Client: The target is the FAD assembly factor SdhE from Methylomicrobium: MASQVLKNLKIYEVYIQYWDPDANDTFLLVGLRGWLHDHADELNVAQAKRLRATDEQVLQLVAQNYEETEDTVDLRLIAEIIKLRR

The starting binder is an antibody Fv: VH: EVQLVESGGGLVQPGGSLRLSCAASGFTFSDYNMNWVRQAPGKGLEWVSYISFDSSYIYYADSVKGRFTISRDNAKNSLYLQMNSLRAEDTAVYYCARDLFPVTRSWNDDLKAYWGQGTLVTVSS VL: DIVMTQSPLSLPVTPGEPASISCRSSQSRPNKNKKILVDWYLQKPGQSPQLLIYLNSMRASGVPDRFSGSGSGTDFTLKISRVEAEDVGVYYCMQTRRPRTFGQGTRLEIK

The two are predicted to dock like this:
């Protein structure tokens, strides 16, 4: 069975891969990314690399969509969580 | 245990009004976006309305826009649907439905969709 | 609004055999690379809908592994590897973009 941290990493990857400003899942990704931050030491090396790759996609999306809208507010909040990494 | 219990359904004449309530328990209500979904007798599912955890984003299906108002009271763990100018085509079982994922860091491994049992609204002369 | 079209609308199946339900999205606007995410629900007779699959392919908690979801772009499929009597009911796909919309349902029956 997949661990909870692996399941939540897959959910994050799918949502960012399918990111679209018309999405109807307001604020979902902020909570998810915060959870992954709190559980980051449960990831193995390969999974941590996957998390960083997905985070880079978020940062690229924020750079492309720097005007704040209801559809981009989640990306900006996630970018702040990414910047908390140590 | 997670529970969603709808109430307020009944028989109402066309043009009338009705207020539905949904009482939530067994989870942190203020962490979740909420929905109303309806099902006309013998028919399929139709999404009706959505409200974010803090009420900052609210959406309606075109079929109810301007007539229905969704609201929530996080202090009372309750979701509401005010239905005005009711029409025969609004006849349905109305379900209160919690989004699958929380919007906070309170993620858990019990990823289930929770729907109430539904409350029947009949709009008839 | 994105229209979700299911096929077949009625699906008689012999127990133990596989079943497949397809769901196709419309394009409501001229968008390139518009991608959607689909959830699948089962509504058993007299019950509220229950989630089977989310995010195209993720099984919800407690759902047997004989259920699988796949697809991308505009074409999505729910498969049941071996149908059991308890699987009877109406299956709905739902796309999660704004506004959320359901397919019209597929009634799975034992023949």
């Amino acid at each position: 069975m997949a661990s909870q941290v692996l399941k939540n990493l897959k959910i994050y990857e799918v949502y960012i891969q399918y990111w679209d400003p018309d999405a109807n899942d307001t604020f979902l990704l902020v909570g998810l990314r915060g959870w992954l931050h709190d559980h980051a030491d449960e990831l193995n090396v390969a999974q941590a690399k996957r998390l960083r790759a997905t985070d880079e996609q978020v940062l690229q999306l924020v750079a492309q969509n720097y005007e704040e809208t209801e559809d981009t507010v989640d990306l900006r909040l996630i970018a702040e969580i990414i910047k908390l990494r140590r | 245990e997670v529970q969603l219990v709808e109430s307020g359904g009944g028989l109402v004449q066309p043009g009338g009004s009705l207020r539905l309530s949904c009482a939530a328990s067994g989870f942190t209500f203020s962490d979740y976006n909420m929905n109303w979904v309806r099902q006309a007798p013998g028919k399929g599912l139709e999404w009706v309305s959505y409200i974010s955890f803090d009420s900052s984003y609210i959406y309606y299906a075109d079929s109810v826009k301007g007539r229905f108002t969704i609201s929530r009271d996080n202090a009372k763990n309750s979701l509401y649907l005010q239905m005005n100018s009711l029409r025969a085509e609004d006849t349905a079982v109305y379900y209160c439905a919690r989004d699958l994922f929380p919007v906070t860091r309170s993620w858990n491994d019990d990823l289930k969709a929770y729907w109430g049992q539904g409350t029947l609204v009949t709009v008839s002369s | 609004d994105i229209v979700m079209t299911q096929s077949p609308l009625s699906l008689p199946v012999t127990p133990g055999e596989p079943a497949s339900i397809s769901c196709r999205s419309s394009q409501s606007r001229p968008n390139k690379n518009k991608k959607i995410l689909v959830d699948w629900y089962l509504q058993k007779p007299g019950q509220s809908p229950q989630l089977l699959i989310y995010l195209n392919s993720m099984r919800a908690s407690g759902v047997p592994d004989r259920f699988s979801g796949s697809g991308s772009g505009t074409d999505f499929t729910l498969k049941i590897s071996r149908v059991e009597a308890e699987d009877v009911g109406v299956y709905y796909c739902m796309q999660t973009r704004r506004p959320r919309t359901f397919g019209q349902g597929t009634r799975l029956e034992i023949k």

Where does it sit?

Consultant: On a mostly helical face. Every structure and outcome here is a computed prediction, with nothing measured experimentally. Numbering is sequential along each chain; H: and L: mark the heavy and light chains, and unprefixed residues are the target's.

From CDR-H3, H:Phe101 and H:Trp107 cover a hydrophobic patch around Ile11 and Leu28, while H:Arg105 pairs with Asp38. The light chain lies against Ile11, Tyr15 and Tyr18, with basic residues facing the acidic stretch from Asp20 to Asp25.

Client: What happens with tryptophan in place of H:Tyr59, isoleucine in place of H:Thr104 and aspartate in place of L:Asn56?

Consultant: That mutant comes out far behind the start in the prediction. H:Tyr59, in CDR-H2, hydrogen-bonds to Glu70, while H:Thr104 grazes Gly31 and Leu32, and L:Asn56 grazes Tyr18. The mutant cannot be placed reliably on the target, so there are no new contacts to show which swap is responsible.

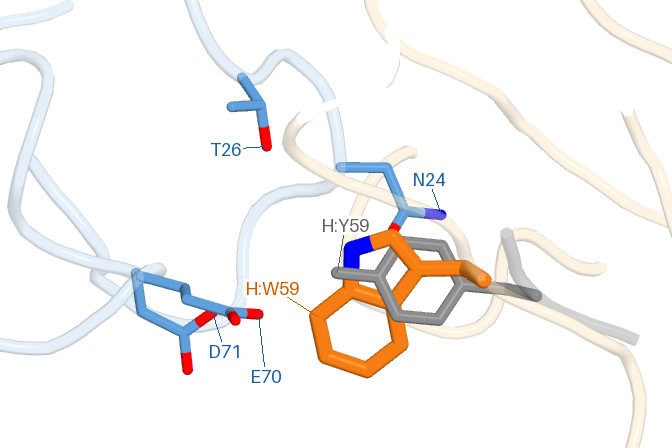
Tryptophan (orange) in place of H:Tyr59 (gray), with the target's Asn24, Thr26, Glu70 and Asp71 in blue. In every panel, a dashed line is a polar contact in that particular model; some don't hold up in repeat predictions, and the text doesn't count them.

Client: And isoleucine in place of H:Asp110?

Consultant: It is expected to enhance affinity, and this mutant becomes the working design. Neither side chain holds a lasting target contact from this CDR-H3 position, so contacts don't explain the gain. Shedding a negative charge near a partly acidic surface might help.

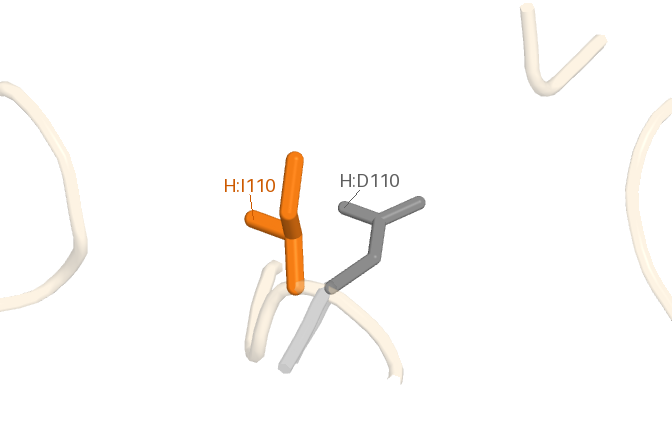
Isoleucine in place of H:Asp110, with no target residue near enough to draw.

Client: Lysine in place of L:Asn31, with glycine in place of L:Arg98?

Consultant: The pair scores above the working design, and both swaps are kept. L:31 stays off the target. In the working design, L:Arg98 of CDR-L3 hydrogen-bonds to Asn24, which glycine gives up. Elsewhere H:Tyr57 moves from Glu70 to Asn24, H:Tyr59 bonds to the Asp22 backbone and L:Asn56 to Tyr18. H:Asp99 no longer sits beside the like-charged Asp25, though L:Arg29 loses a salt bridge to Asp22. This resettling may be the benefit, but neither swap can be credited alone.

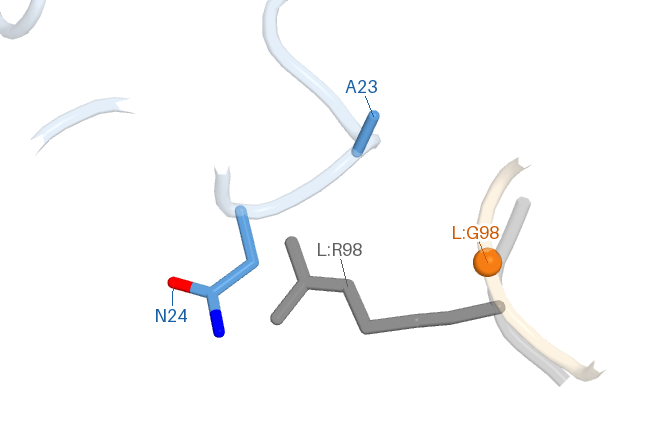
Glycine in place of L:Arg98, beside Ala23 and Asn24.

Client: What about tyrosine in place of L:Arg100?

Consultant: Predicted affinity falls, so the arginine stays. It has no stable contact at this stage, and tyrosine only brushes Asn24, while the new hydrogen bonds to Asp22 and Tyr18 disappear. A positive charge may suit CDR-L3's acidic surroundings even without a fixed partner.

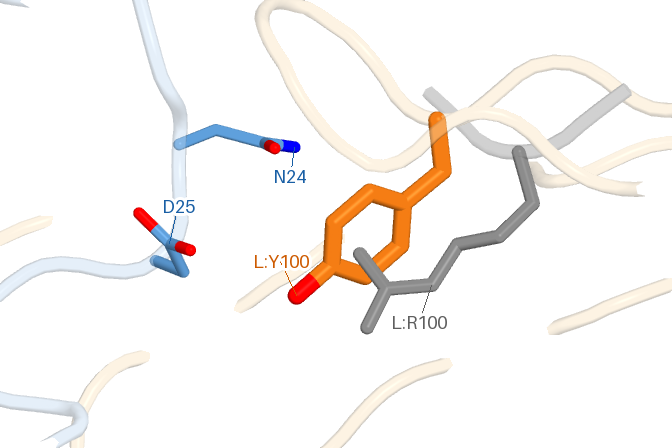
Tyrosine in place of L:Arg100, near Asn24 and Asp25.

Client: Suppose tyrosine in place of L:Arg100 comes with proline in place of H:Tyr57 and leucine in place of H:Val103.

Consultant: This mutant also scores below the working design. Leucine adds Leu28 to valine's contact with Phe27, but proline loses the packing against Asn24, and two interactions with Asp22 go. Since the tyrosine is unfavorable by itself, the other swaps are hard to judge.

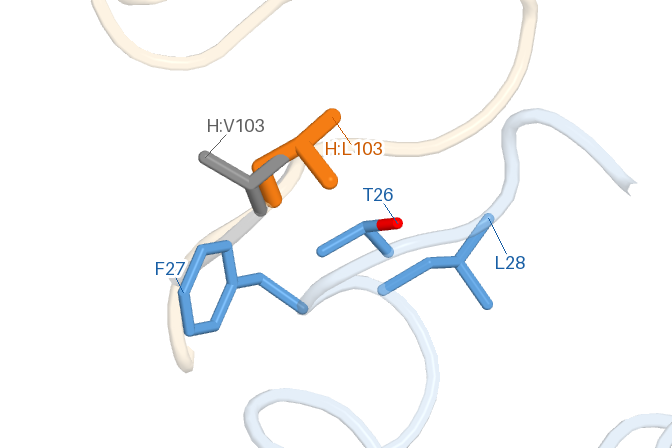
Leucine in place of H:Val103, with Thr26, Phe27 and Leu28.

Client: Tyrosine in place of H:Arg105, on its own?

Consultant: That is expected to reduce affinity. Both side chains lie against Gly31 and Gly34, but only arginine forms a salt bridge with Asp38. The charge pair appears to be worth more than relief from the nearby positive Arg85.

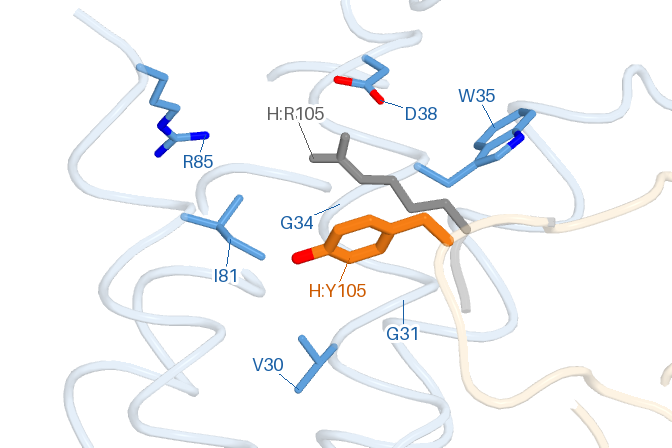
Tyrosine in place of H:Arg105, with surroundings that include Gly31, Gly34, Asp38 and Arg85.

Client: How about aspartate in place of H:Asn108 and lysine in place of L:Asn33?

Consultant: The prediction is about level, and neither is kept. Where asparagine just reaches Gln4, aspartate touches and hydrogen-bonds to Trp35; L:33 stays off the target. H:Trp107 gains contact with Asn8, but H:Tyr59 loses its bond to Asp22 and L:Lys34 its packing on Asp20. The changes may cancel.

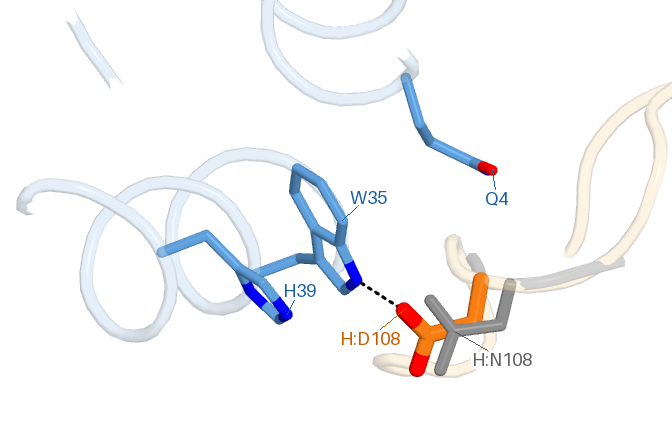
Aspartate in place of H:Asn108, with Gln4, Trp35 and His39.

Client: Valine in place of H:Asn33, plus aspartate in place of H:Leu111?

Consultant: This mutant comes out ahead in the prediction and becomes the working design. H:Leu111 only skims Lys7 and Ile11, whereas aspartate lies against Lys7 and forms a salt bridge. H:Ile110 now meets Ile11 and H:Trp107 meets Asn8, though polar contacts with Tyr18, Asp20 and Asp22 are lost. H:33, in CDR-H1, has no persistent contact before or after. The new charge pair is a plausible cause, but it isn't tested alone.

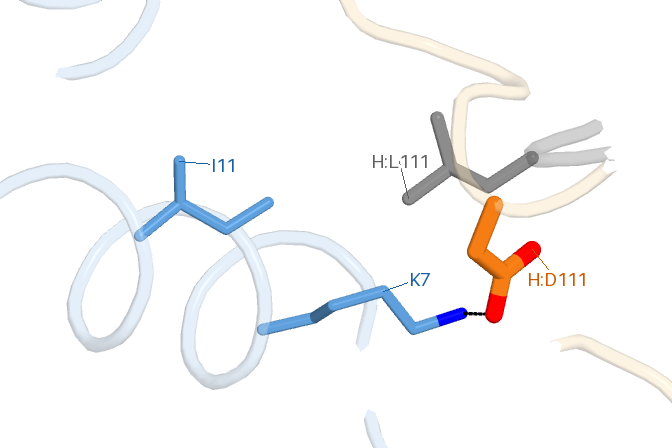
Aspartate in place of H:Leu111, with Lys7 and Ile11.

Client: Isoleucine in place of H:Tyr50 and valine in place of L:Ile36?

Consultant: Expected affinity is essentially unchanged, so the working design stands. H:50 is off the target either way, and shortening L:36 removes only a glancing touch on Tyr18.

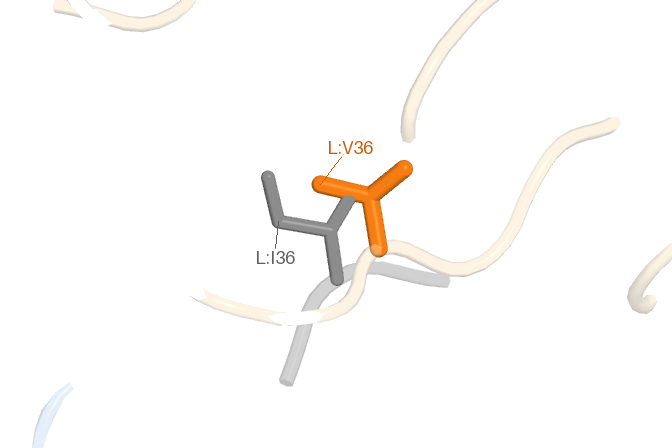
Valine in place of L:Ile36, with no target residue within drawing range.

Client: Glutamate in place of H:Phe101, together with valine in place of H:Asp109?

Consultant: They score far below the working design. H:Phe101 rests on Ile11 and Tyr15, while H:Asp109 hardly reaches Gln4. No dependable pose emerges for the mutant. Forcing a charge into the hydrophobic patch is the likelier problem, although the valine may contribute.

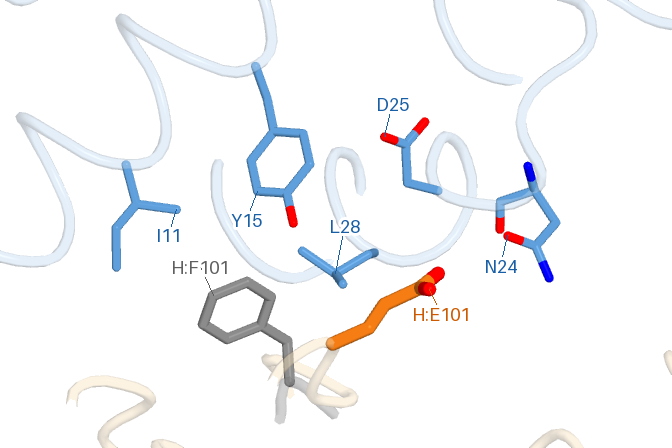
Glutamate in place of H:Phe101, with Ile11, Tyr15, Asn24, Asp25 and Leu28.

Client: What of isoleucine in place of H:Ser52, aspartate in place of H:Asn108 and glycine in place of L:Thr96?

Consultant: Together they are expected to enhance affinity, and all three carry forward. Isoleucine gains a faint touch on Phe27. H:108 now hydrogen-bonds to Trp35 as either asparagine or aspartate, and L:96 makes no lasting contact. Elsewhere H:Val33 settles against Phe27 and L:Met58 against Lys7, while H:Trp107 leaves Leu28. The gain may come from these indirect shifts.

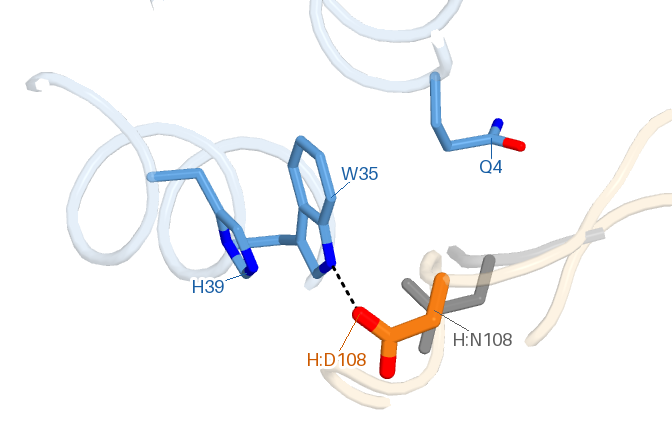
Aspartate in place of H:Asn108, shown with Gln4, Trp35 and His39.

Client: Glutamine in place of H:Asp111 and proline in place of L:Ile36?

Consultant: The prediction puts this mutant far behind. The salt bridge to Lys7 becomes a neutral hydrogen bond, and L:Met58 loses Lys7 too. H:Trp107 regains Leu28 and L:Arg29 pairs with Asp20, evidently without compensating. The result fits a need for an acid opposite Lys7, but proline, though it still grazes Tyr18, could also strain CDR-L1.

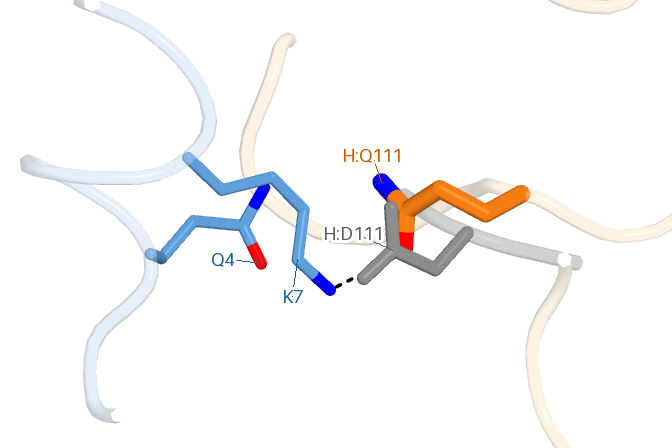
Glutamine in place of H:Asp111, with Gln4 and Lys7.

Client: Threonine in place of L:Ile36, histidine in place of L:Tyr54 and asparagine in place of L:Arg97?

Consultant: They are expected to reduce affinity sharply. L:Arg97 pairs with Asp25, hydrogen-bonds to the Tyr18 backbone and lies against Ala23; the shorter, neutral asparagine keeps only Ala23. Threonine still brushes Tyr18, histidine still meets Ile11 from the framework, and L:Lys34 gains a salt bridge to Asp20. Losing the arginine is the most visible explanation, though it is not isolated.

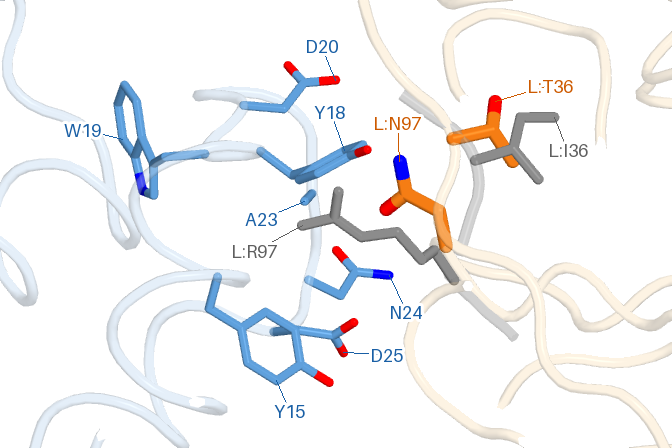
Asparagine in place of L:Arg97 and threonine in place of L:Ile36, with nearby residues including Tyr18, Ala23 and Asp25.

Client: Serine in place of H:Ile52, and serine in place of H:Asp108?

Consultant: This mutant scores about even with the working design and isn't adopted. The serines preserve the light touch on Phe27 and the hydrogen bond to Trp35, and a few contacts appear elsewhere, including L:Lys32 with Asp22. So neither the isoleucine nor the aspartate looks essential. That hints at a role for L:Gly96 in the earlier gain, without proving it.

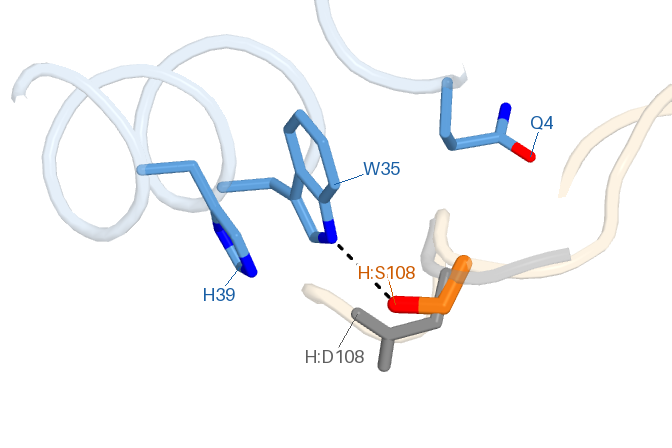
Serine in place of H:Asp108, with Gln4, Trp35 and His39.

Client: Leucine in place of H:Tyr59, with tyrosine in place of H:Phe101?

Consultant: The pair comes out behind in the prediction. Leucine drops the hydrogen bond that H:Tyr59 now makes to Asn24. Tyrosine keeps phenylalanine's contacts with Ile11, Tyr15 and Leu28, but brings a hydroxyl to a hydrophobic spot. Either could be the cost, despite a new L:Lys32 salt bridge to Asp22.

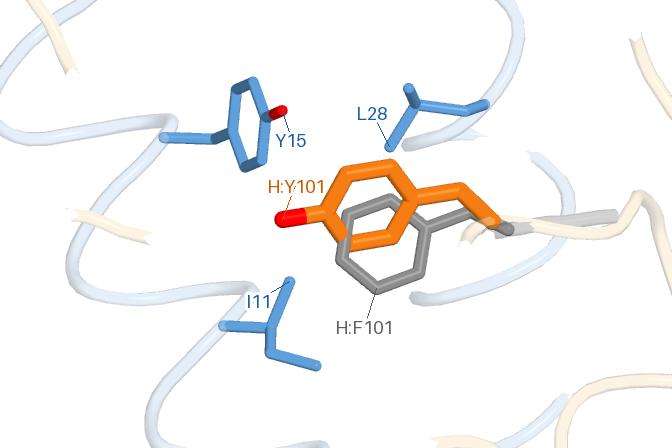
Tyrosine in place of H:Phe101, with Ile11, Tyr15 and Leu28.

Client: And glutamine in place of L:Pro30?

Consultant: It makes no real difference to predicted affinity, and proline stays. Neither residue engages the target from this part of CDR-L1.

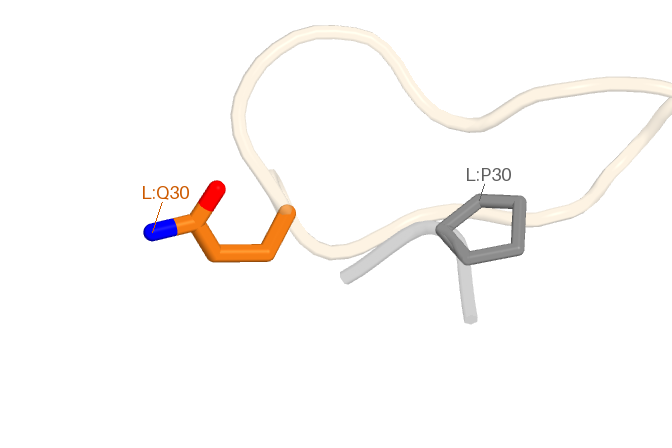
Glutamine in place of L:Pro30, with the old binder overlaid on the new pose and no target residue close enough to draw.

Client: Which design is best overall?

Consultant: The working design, which scores far above the start and has a confidently predicted interface. It carries H:Val33, H:Ile52, H:Asp108, H:Ile110, H:Asp111, L:Lys31, L:Gly96 and L:Gly98.

Its sequence is: VH: EVQLVESGGGLVQPGGSLRLSCAASGFTFSDYVMNWVRQAPGKGLEWVSYIIFDSSYIYYADSVKGRFTISRDNAKNSLYLQMNSLRAEDTAVYYCARDLFPVTRSWDDIDKAYWGQGTLVTVSS VL: DIVMTQSPLSLPVTPGEPASISCRSSQSRPKKNKKILVDWYLQKPGQSPQLLIYLNSMRASGVPDRFSGSGSGTDFTLKISRVEAEDVGVYYCMQGRGPRTFGQGTRLEIK

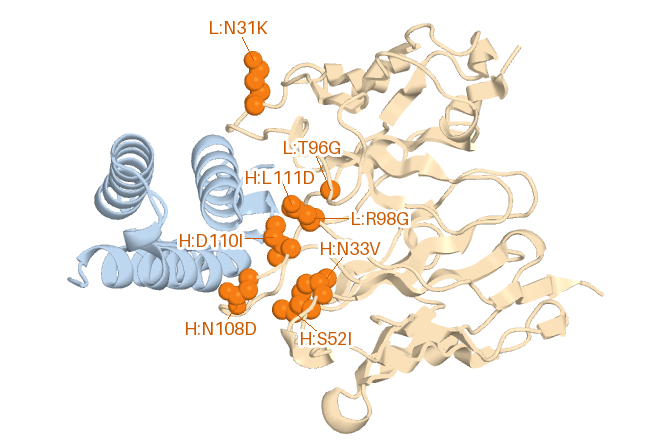
The whole final complex, with the target pale blue, the binder pale orange and side chains that differ from the start as orange spheres.

Client: So what does this target want from a binder?

Consultant: The predictions favor a hydrophobic center ringed by matched charges. H:Phe101, H:Trp107 and H:Ile110 gather around Ile11, with the aromatics extending to Tyr15, Leu28, Leu32 and Trp35. L:Leu37, L:Tyr54, L:Leu55 and L:Met58 line the helix from Lys7 to Tyr18, and H:Val33 and H:Val103 meet Phe27.

At the rim, they favor arginine at H:105 for Asp38 and, on evidence from combined swaps, aspartate at H:111 for Lys7, arginine at L:97 for Asp25 and tyrosine at H:59 for Asn24. A small polar residue at H:108 seems enough for Trp35. Indirect effects count too: isoleucine beats aspartate at H:110, and arginine beats tyrosine at L:100, with little direct contact to explain either.

They argue against neutralizing the rim's three salt bridges and, more tentatively, against charge or added polarity at H:101 and proline at L:36.